The target is a bacterial polymerase nucleotidyl transferase domain-containing protein, with this sequence: MADDAVIKRLKAMNHQLNKDFGVSKIGIFGSYARGNYDKDSDLDVLIEFDRPVNLFEFSRLKTFLTNQLGIQVDLVTPGALKPLIKDKILKSVSYI

The starting binder is a nanobody, numbered sequentially along its chain: EVQLVESGGGLVQAGGSLRLSCVASGITISDDVMAWYRQPPGNERDWVATIRPSRTQYADSVKGRFTVSRDNAKNTLYLQMNSLEPEDTATYYCWDLDDDIWGQGTLVTVSS

A model of the two together, with the target as the first chain:
Amino acid sequence: MADDAVIKRLKAMNHQLNKDFGVSKIGIFGSYARGNYDKDSDLDVLIEFDRPVNLFEFSRLKTFLTNQLGIQVDLVTPGALKPLIKDKILKSVSYI
Amino acid sequence: EVQLVESGGGLVQAGGSLRLSCVASGITISDDVMAWYRQPPGNERDWVATIRPSRTQYADSVKGRFTVSRDNAKNTLYLQMNSLEPEDTATYYCWDLDDDIWGQGTLVTVSS
């Protein structure tokens, strides 16, 4: 299934994402993390950085991931999450 | 046994149109997540478009000009390319994301 292949590809990029983009943690949440997804589901990705990252670098990361995965991803940081939903997301996130 | 074969590439003048085909054998692609990529001469392979069971997604550079579709009866993925520009010159590849299978590519050259 494309979903399994997408997760495998994302895991394989861990070193490069840290080196080239400063990514320290990658988590999957939403329908993928709950196992309640299909081939039309969005991939929700939580990203943490080990250094400050500006909007241009964030956009470049999103473009890079789309190019590598063949699907567009919903990319967010913990600081961008509203307090009301942040707790639910962090409880459901599957770090890779 | 399992393969994707692209065709329909060629030389076209700027402003023209081409339709690329990607015929699958050994697998059924009707519900697969499929994508088109292109590799301009001397450059890396870039994402162009993705088709899912009920939605499609496009790179900004091709939105409004390119359309991805498929014909399940023919087990074939298509890329309709309109209003072609010299910057669209590339080898075009199809990719079945579900099975992780790439085609061999078809060359599109857009002359000014």
């Amino acid at each position: 299934m494309a979903d399994d292949a997408v997760i495998k590809r994302l895991k394989a990029m861990n070193h490069q994402l840290n080196k080239d983009f400063g990514v320290s943690k990658i988590g999957i949440f939403g329908s993928y993390a709950r196992g309640n997804y299909d081939k039309d589901s969005d991939l929700d990705v939580l990203i943490e950085f080990d250094r400050p990252v500006n909007l241009f670098e964030f956009s470049r990361l999103k473009t890079f991931l789309t190019n590598q995965l063949g699907i567009q991803v919903d990319l967010v940081t913990p600081g961008a999450l509203k307090p009301l939903i942040k707790d639910k997301i962090l409880k459901s996130v599957s770090y890779i | 046994e399992v393969q994707l074969v692209e065709s329909g590439g060629g030389l076209v003048q700027a402003g023209g149109s081409l339709r690329l085909s990607c015929v699958a054998s050994g697998i059924t692609i009707s519900d697969d997540v499929m994508a088109w990529y292109r590799q301009p001469p001397g450059n890396e392979r870039d994402w162009v478009a993705t088709i899912r069971p009920s939605r499609t997604q496009y790179a900004d550079s091709v939105k409004g000009r390119f359309t991805v579709s498929r014909d399940n009866a023919k087990n074939t993925l298509y890329l309709q390319m309109n209003s072609l520009e010299p910057e669209d010159t590339a080898t075009y590849y199809c990719w079945d994301l579900d099975d992780d299978i790439w085609g061999q590519g078809t060359l599109v050259t857009v002359s000014s």

The site on the target combines a charged loop (D38 to D42), a helical patch around R9, and the stretch from T66 to Q72, where another helix runs into a loop. Each variant is built on the best design so far, called the template. All structures and effects on binding are computed estimates that no experiment has tested.

What happens with D32->N and D100->W in the binder? D32 forms a salt bridge with target K39, and D100 forms one with target R9. Predicted affinity is much lower, and the template stays. The variant cannot be placed reliably, but losing both charge pairs at once is a plausible cause.

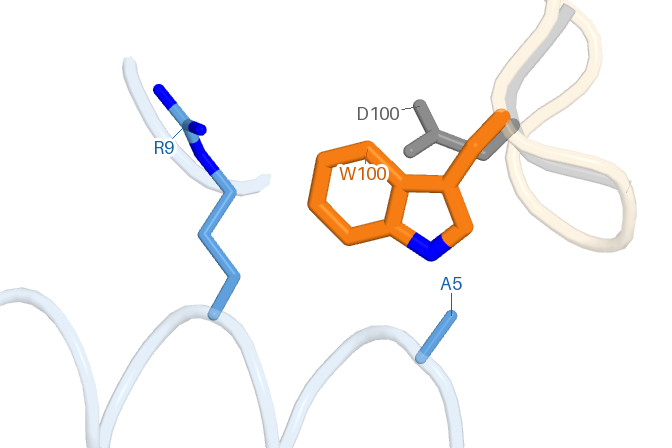
D100->W near target A5 and R9, with the old side chain gray, the new one orange and target residues blue. Only one of the repeated predictions is pictured each time, with dashes for its possible hydrogen bonds; the description keeps to bonds found in a majority of the models.

How do R55->Y and L97->V fare? R55 lies against target D40, hydrogen-bonds to its backbone and pairs with D42, while L97 rests on target G70. The pair is predicted to impair binding severely and is dropped. No dependable pose emerges; tyrosine lacks a charge to offer D42, and valine may be too short to reach G70.

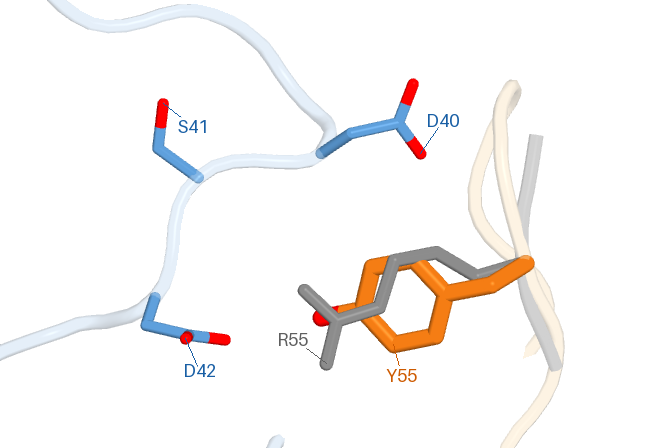
R55->Y by target D40, S41 and D42, overlaid on the template's pose.

What about Y58->M with D98->E? Y58 only grazes target Q72, while D98 in CDR3 touches target A2 and forms a salt bridge with K39. Predicted affinity is higher, and this variant becomes the template. M58 remains peripheral. E98 keeps the salt bridge and lies against K39 instead of A2, as binder V33 loses its K39 contact. Glutamate's extra reach may suit the lysine, though either substitution could be responsible.

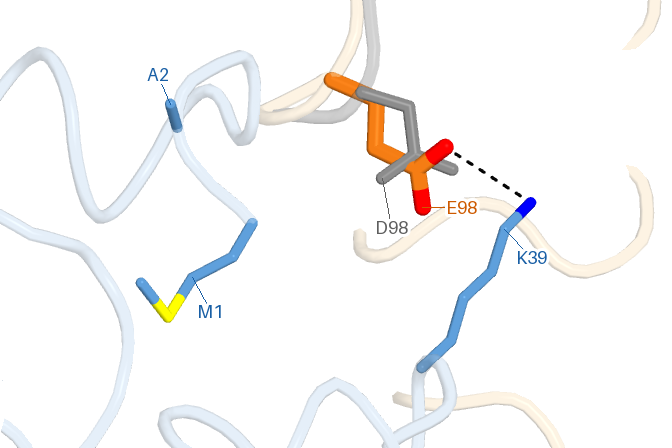
D98->E with target M1, A2 and K39.

What follows from Q57->L and W95->V? Q57 brushes target I71 and Q72, and W95 lies across target R9 and L69. Predicted affinity is far lower, so neither is kept. The binding mode is uncertain, but valine probably cannot cover the helical surface that the broad tryptophan ring spans.

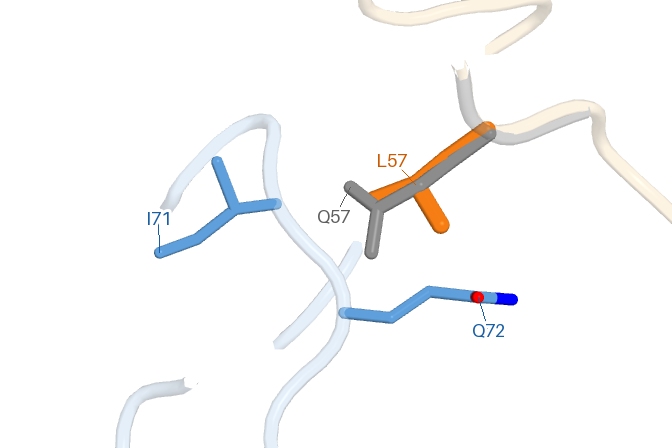
Q57->L near target I71 and Q72, superimposed on the template's pose.

How does the binder respond to D32->E and R52->V? D32 pairs with target K39. R52 in CDR2 hydrogen-bonds to the backbone of target K39 and S41 and rests against D40 and I71. The variant is predicted to impair binding greatly and is set aside. Its pose is unresolved. Position 32 keeps its charge, so suspicion falls on valine, whose side chain cannot donate hydrogen bonds.

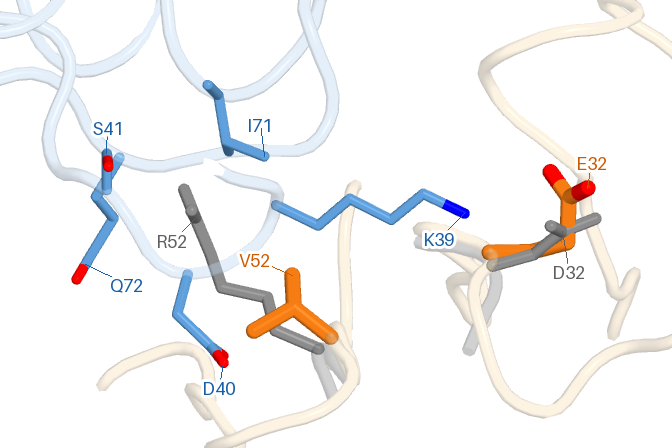
R52->V and D32->E around target K39 to S41, I71 and Q72, overlaid on the template's pose.

What is the effect of R55->Q and Q57->W? R55 binds the backbone of target D40 and the charge of D42, while Q57 sits at the edge of target I71 and Q72. Much lower predicted affinity leaves the template in place. With no trustworthy structure, the lost charge pair and the added bulk are both possible explanations.

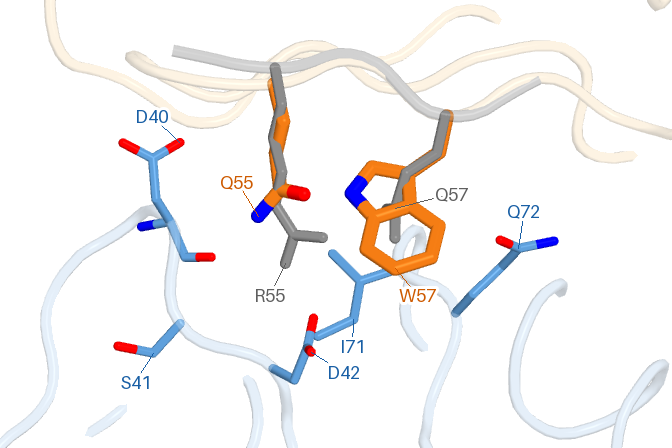
R55->Q and Q57->W near target D40, D42, I71 and Q72, shown in the template's pose.

Where do R52->Y and W95->E lead? R52 reaches the target backbone at K39 and S41, and W95 covers target R9 and L69. Together they are predicted to impair binding sharply, and both are discarded. The model settles on no clear arrangement. A rigid ring may fit the loop poorly, and glutamate is an unlikely partner for nonpolar L69.

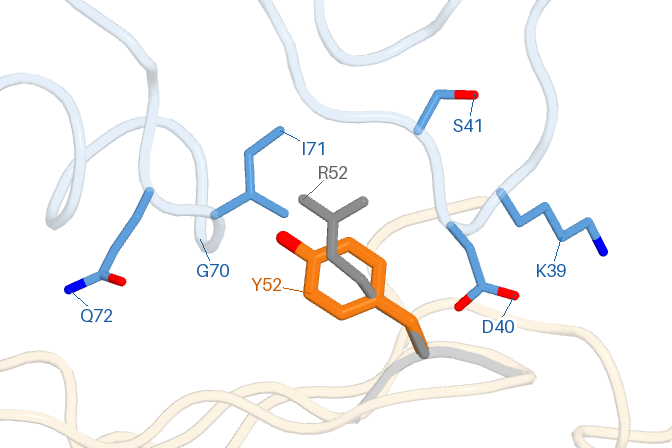
R52->Y among target K39 to S41 and G70 to Q72, superimposed on the template's pose.

What do P53->V and R55->T do? P53 nestles against target K39 and D40, and R55 engages the D40 backbone and D42. Predicted affinity is again far lower, and the template stands. Although no reliable pose is available, replacing proline may loosen the CDR2 turn, and threonine cannot supply the salt bridge.

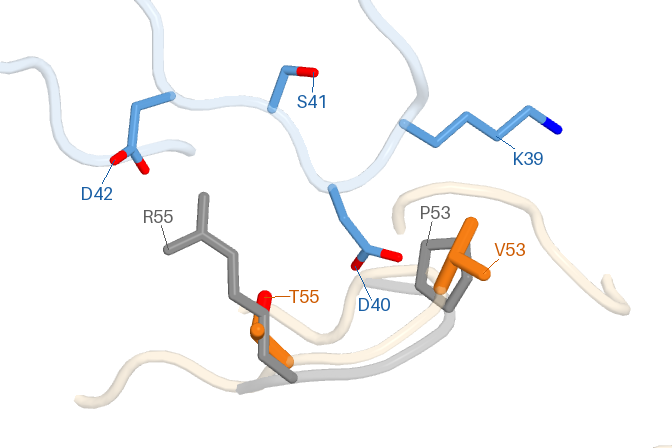
R55->T and P53->V beside target K39 to D42, overlaid on the template's pose.

How does V33->I with S54->R compare? V33 now only skims target K39 and I71, while S54 hydrogen-bonds to target D40 through both backbone and side chain. The combination is predicted to improve binding, and both substitutions enter the template. I33 makes firm contact with K39, and R54 keeps the backbone bond while lying along D40. Closer packing and more positive charge near an acidic loop could each contribute.

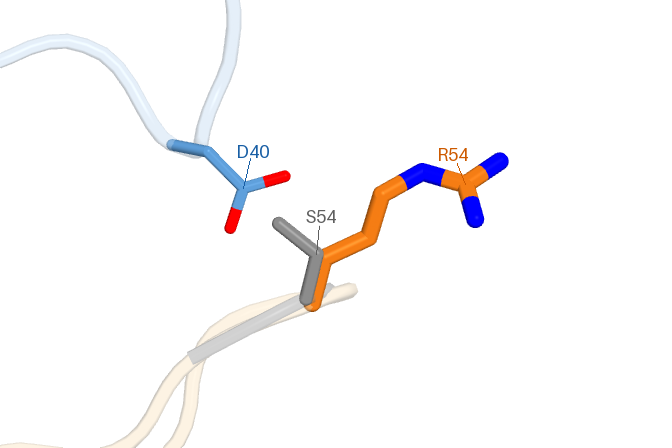
S54->R next to target D40.

What comes of D32->L and R52->K? D32 holds its salt bridge to target K39, and R52 bonds to the target's K39 and S41 backbone while touching D40 and I71. Predicted affinity is higher, making this the new template. L32 hardly meets K39, so that salt bridge appears dispensable here. K52 keeps the S41 bond and the D40 and I71 contacts. Binder R55 gains a backbone hydrogen bond to target D40, and binder Q57 bonds to the backbone of target Q72. The slimmer lysine may let CDR2 settle more closely, though its effect is not isolated.

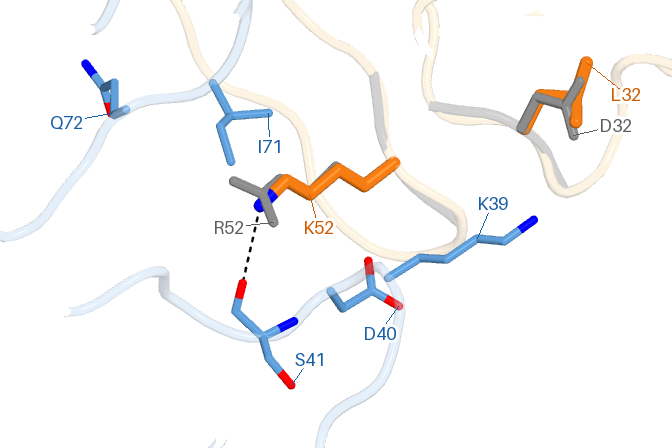
R52->K and D32->L with target K39 to S41, I71 and Q72.

And L32->P together with D100->W? L32 is at the fringe of target K39, and D100 pairs with target R9. The variant is predicted to impair binding heavily and is not retained. P32 stays marginal. W100 spreads over target A5, R9 and L69, but the salt bridge is gone and binder W95 loses its hold on R9 and L69. The new ring seems to displace the existing one, and proline may also strain CDR1.

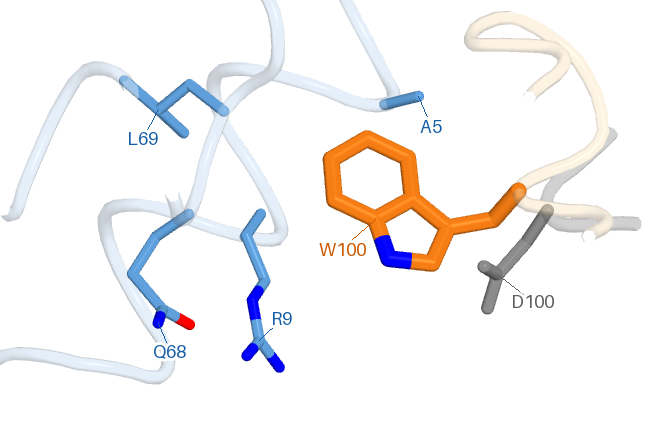
D100->W among target A5, R9, Q68 and L69.

What results from D31->L and I33->V? D31 hydrogen-bonds to target K39 through its own backbone, and I33 leans on the same lysine. Predicted affinity is lower, so the template is unchanged. L31 preserves the bond and V33 touches target A2 and K39, while binder K52 loses contact with target I71. These small shifts do not clearly explain the result.

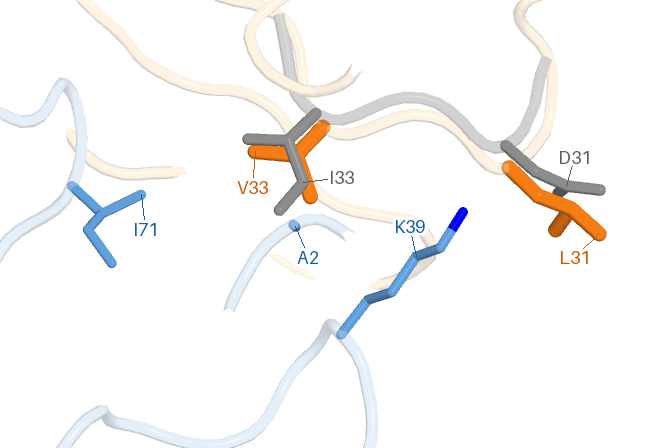
I33->V and D31->L near target A2, K39 and I71.

How do Q57->Y and E98->W perform? Q57 rests on target Q72 and bonds to its backbone, while E98 lies along target K39 in a salt bridge. Predicted affinity is much lower, and the pair is rejected. The placement is uncertain, but tryptophan removes a charged partner for K39, and either ring could crowd the interface.

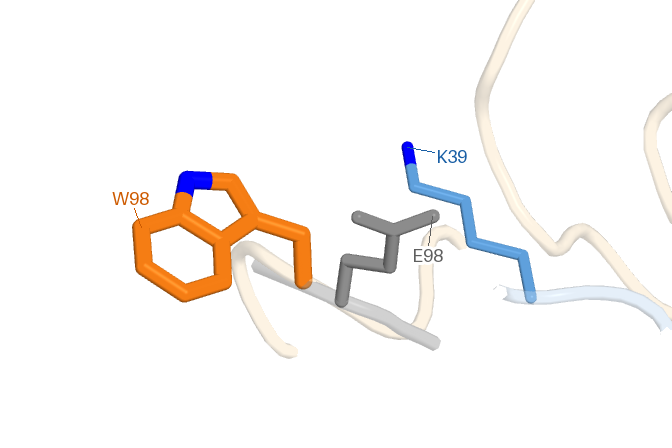
E98->W beside target K39, shown in the template's pose.

What changes with R55->S and Q57->E? R55 hydrogen-bonds to target D40, lies against it and pairs with D42, while Q57 holds target Q72. This variant is predicted to impair binding and is left behind. S55 still bonds to D40 but gives up the salt bridge. E57 keeps the Q72 contacts yet brings negative charge close to D42, and some framework contacts with target N67 and Q72 disappear. Trading attraction for repulsion near D42 is the likely cost.

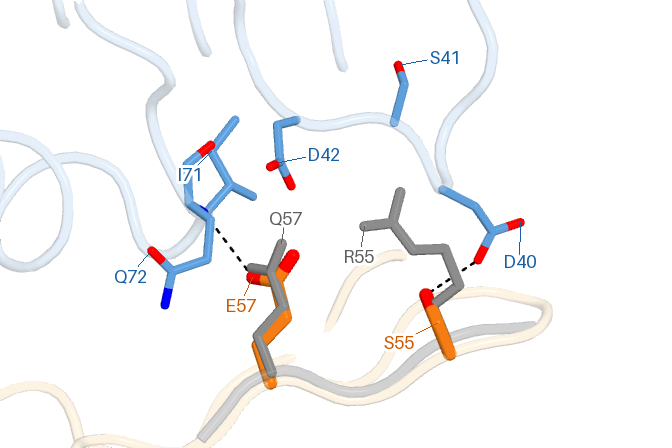
Q57->E and R55->S with target D40 to D42, I71 and Q72.

What happens when K52->R accompanies R54->E? K52 touches target D40 and I71 and bonds to the S41 backbone. In this template, R54 forms salt bridges with target D38 and D40. Predicted affinity is far lower, and the template remains. No pose is convincing, but glutamate would probably be repelled by those aspartates.

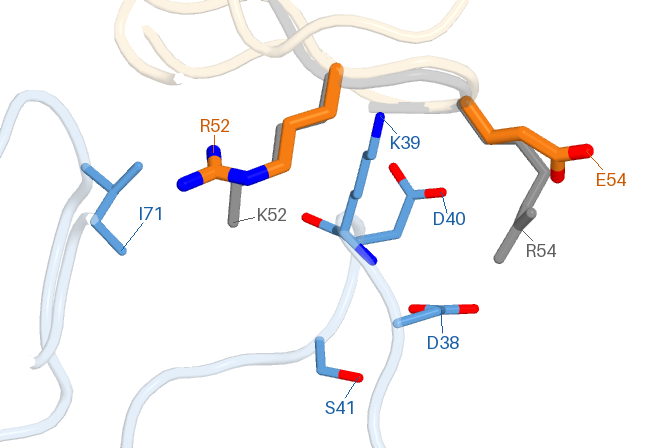
K52->R and R54->E by target D38 to S41 and I71, overlaid on the template's pose.

How about K52->I and D100->E? K52 donates a hydrogen bond to the backbone of target S41, and D100 pairs with target R9. The substitutions are predicted to impair binding markedly and are not adopted. The complex cannot be modeled with confidence. Isoleucine, like valine earlier, lacks a long side chain with a charged tip, though the longer acid at 100 might also fit poorly.

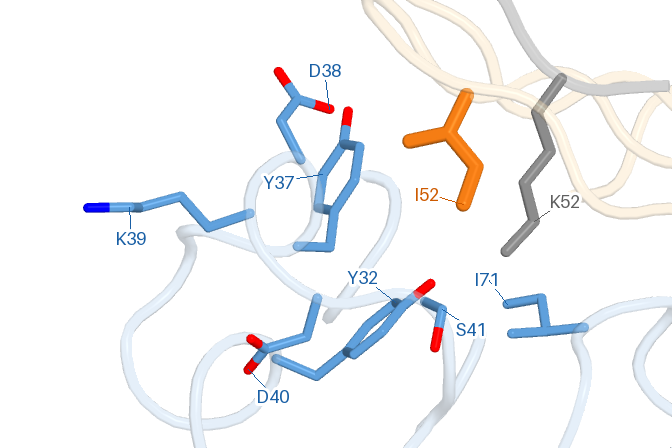
K52->I near target Y37 to S41 and I71.

What does K52->R do alongside R54->S? K52 sits against target D40, S41 and I71, and R54 pairs with target D38 and D40. With both positions back at their starting residues, predicted affinity is lower, and the template holds. R52 regains its bond to the K39 backbone and S54 bonds to D40, but position 54's salt bridges vanish. Binder R55 and Q57 also lose bonds to target D40 and Q72. This suggests that K52 and R54 matter as a pair, without separating their shares.

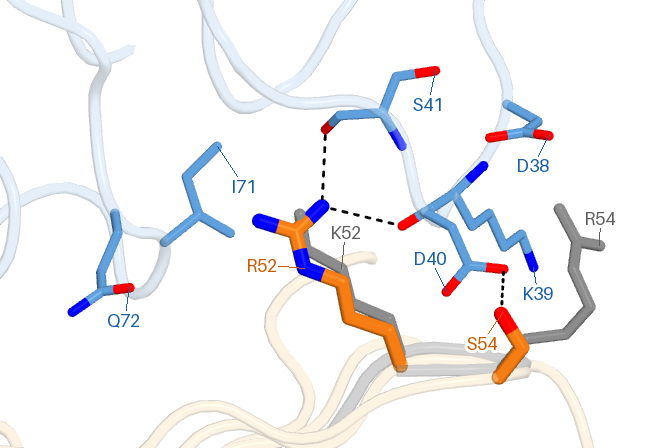
K52->R and R54->S with target D38 to S41, I71 and Q72.

What is the outcome of D31->N and D100->I? D31 makes a backbone hydrogen bond to target K39, and D100 a salt bridge with target R9. The variant is predicted to impair binding and is not carried forward. N31 keeps its bond, whereas I100 scarcely reaches R9. Binder L97 loses target R9 and G70 while gaining V6, and binder E98 no longer lies against K39. Losing the charge pair may let CDR3 shift.

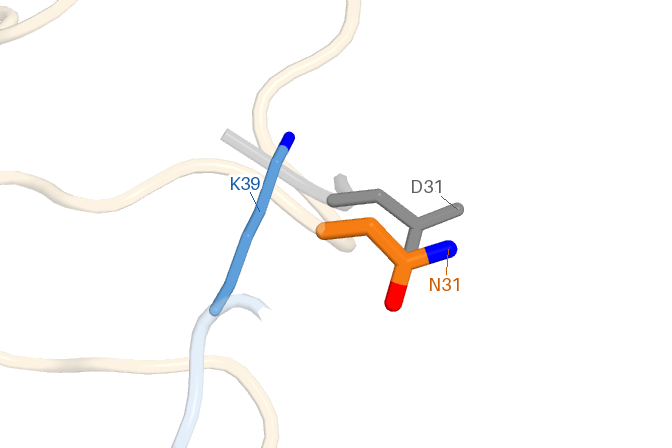
D31->N beside target K39.

The best design overall carries D32->L, V33->I, R52->K, S54->R, Y58->M and D98->E. It has a confidently modeled interface and much higher predicted affinity than the starting nanobody.

Its sequence is: EVQLVESGGGLVQAGGSLRLSCVASGITISDLIMAWYRQPPGNERDWVATIKPRRTQMADSVKGRFTVSRDNAKNTLYLQMNSLEPEDTATYYCWDLEDDIWGQGTLVTVSS

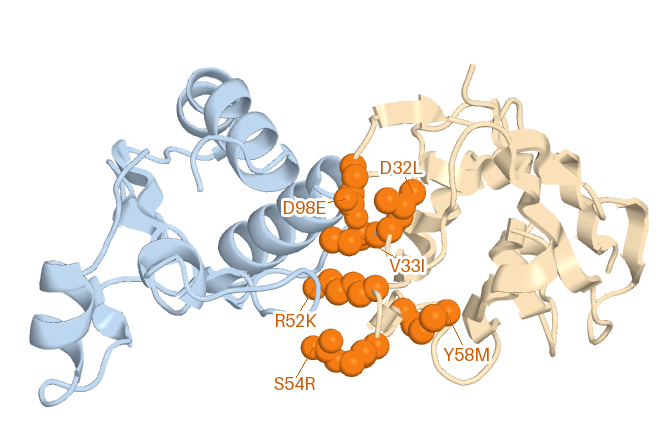
The whole final complex, with the target pale blue, the binder pale orange and side chains that differ from the start as orange spheres.

What does this target want from a binder? The predictions favor a positively charged CDR2 against the target's acidic loop: lysine at 52 reaching the S41 backbone, arginine at 54 for D38 and D40, and arginine at 55 for D42, alongside P53 and a neutral, polar Q57 at target Q72. The target's basic residues are best met by acids, with E98 at K39 and D100 at R9. Nonpolar contact comes from binder I33 on K39, W95 on R9 and L69, and L97 on G70. Framework residues Y37, R45 and W47, which are never varied, hold the target stretch around N67.

Since every variant changes two positions, individual preferences remain inferences. The predictions disfavor acids at binder positions 54 and 57, uncharged residues at 52 and 55, bulky rings at 57, 98 and 100, and smaller replacements for W95.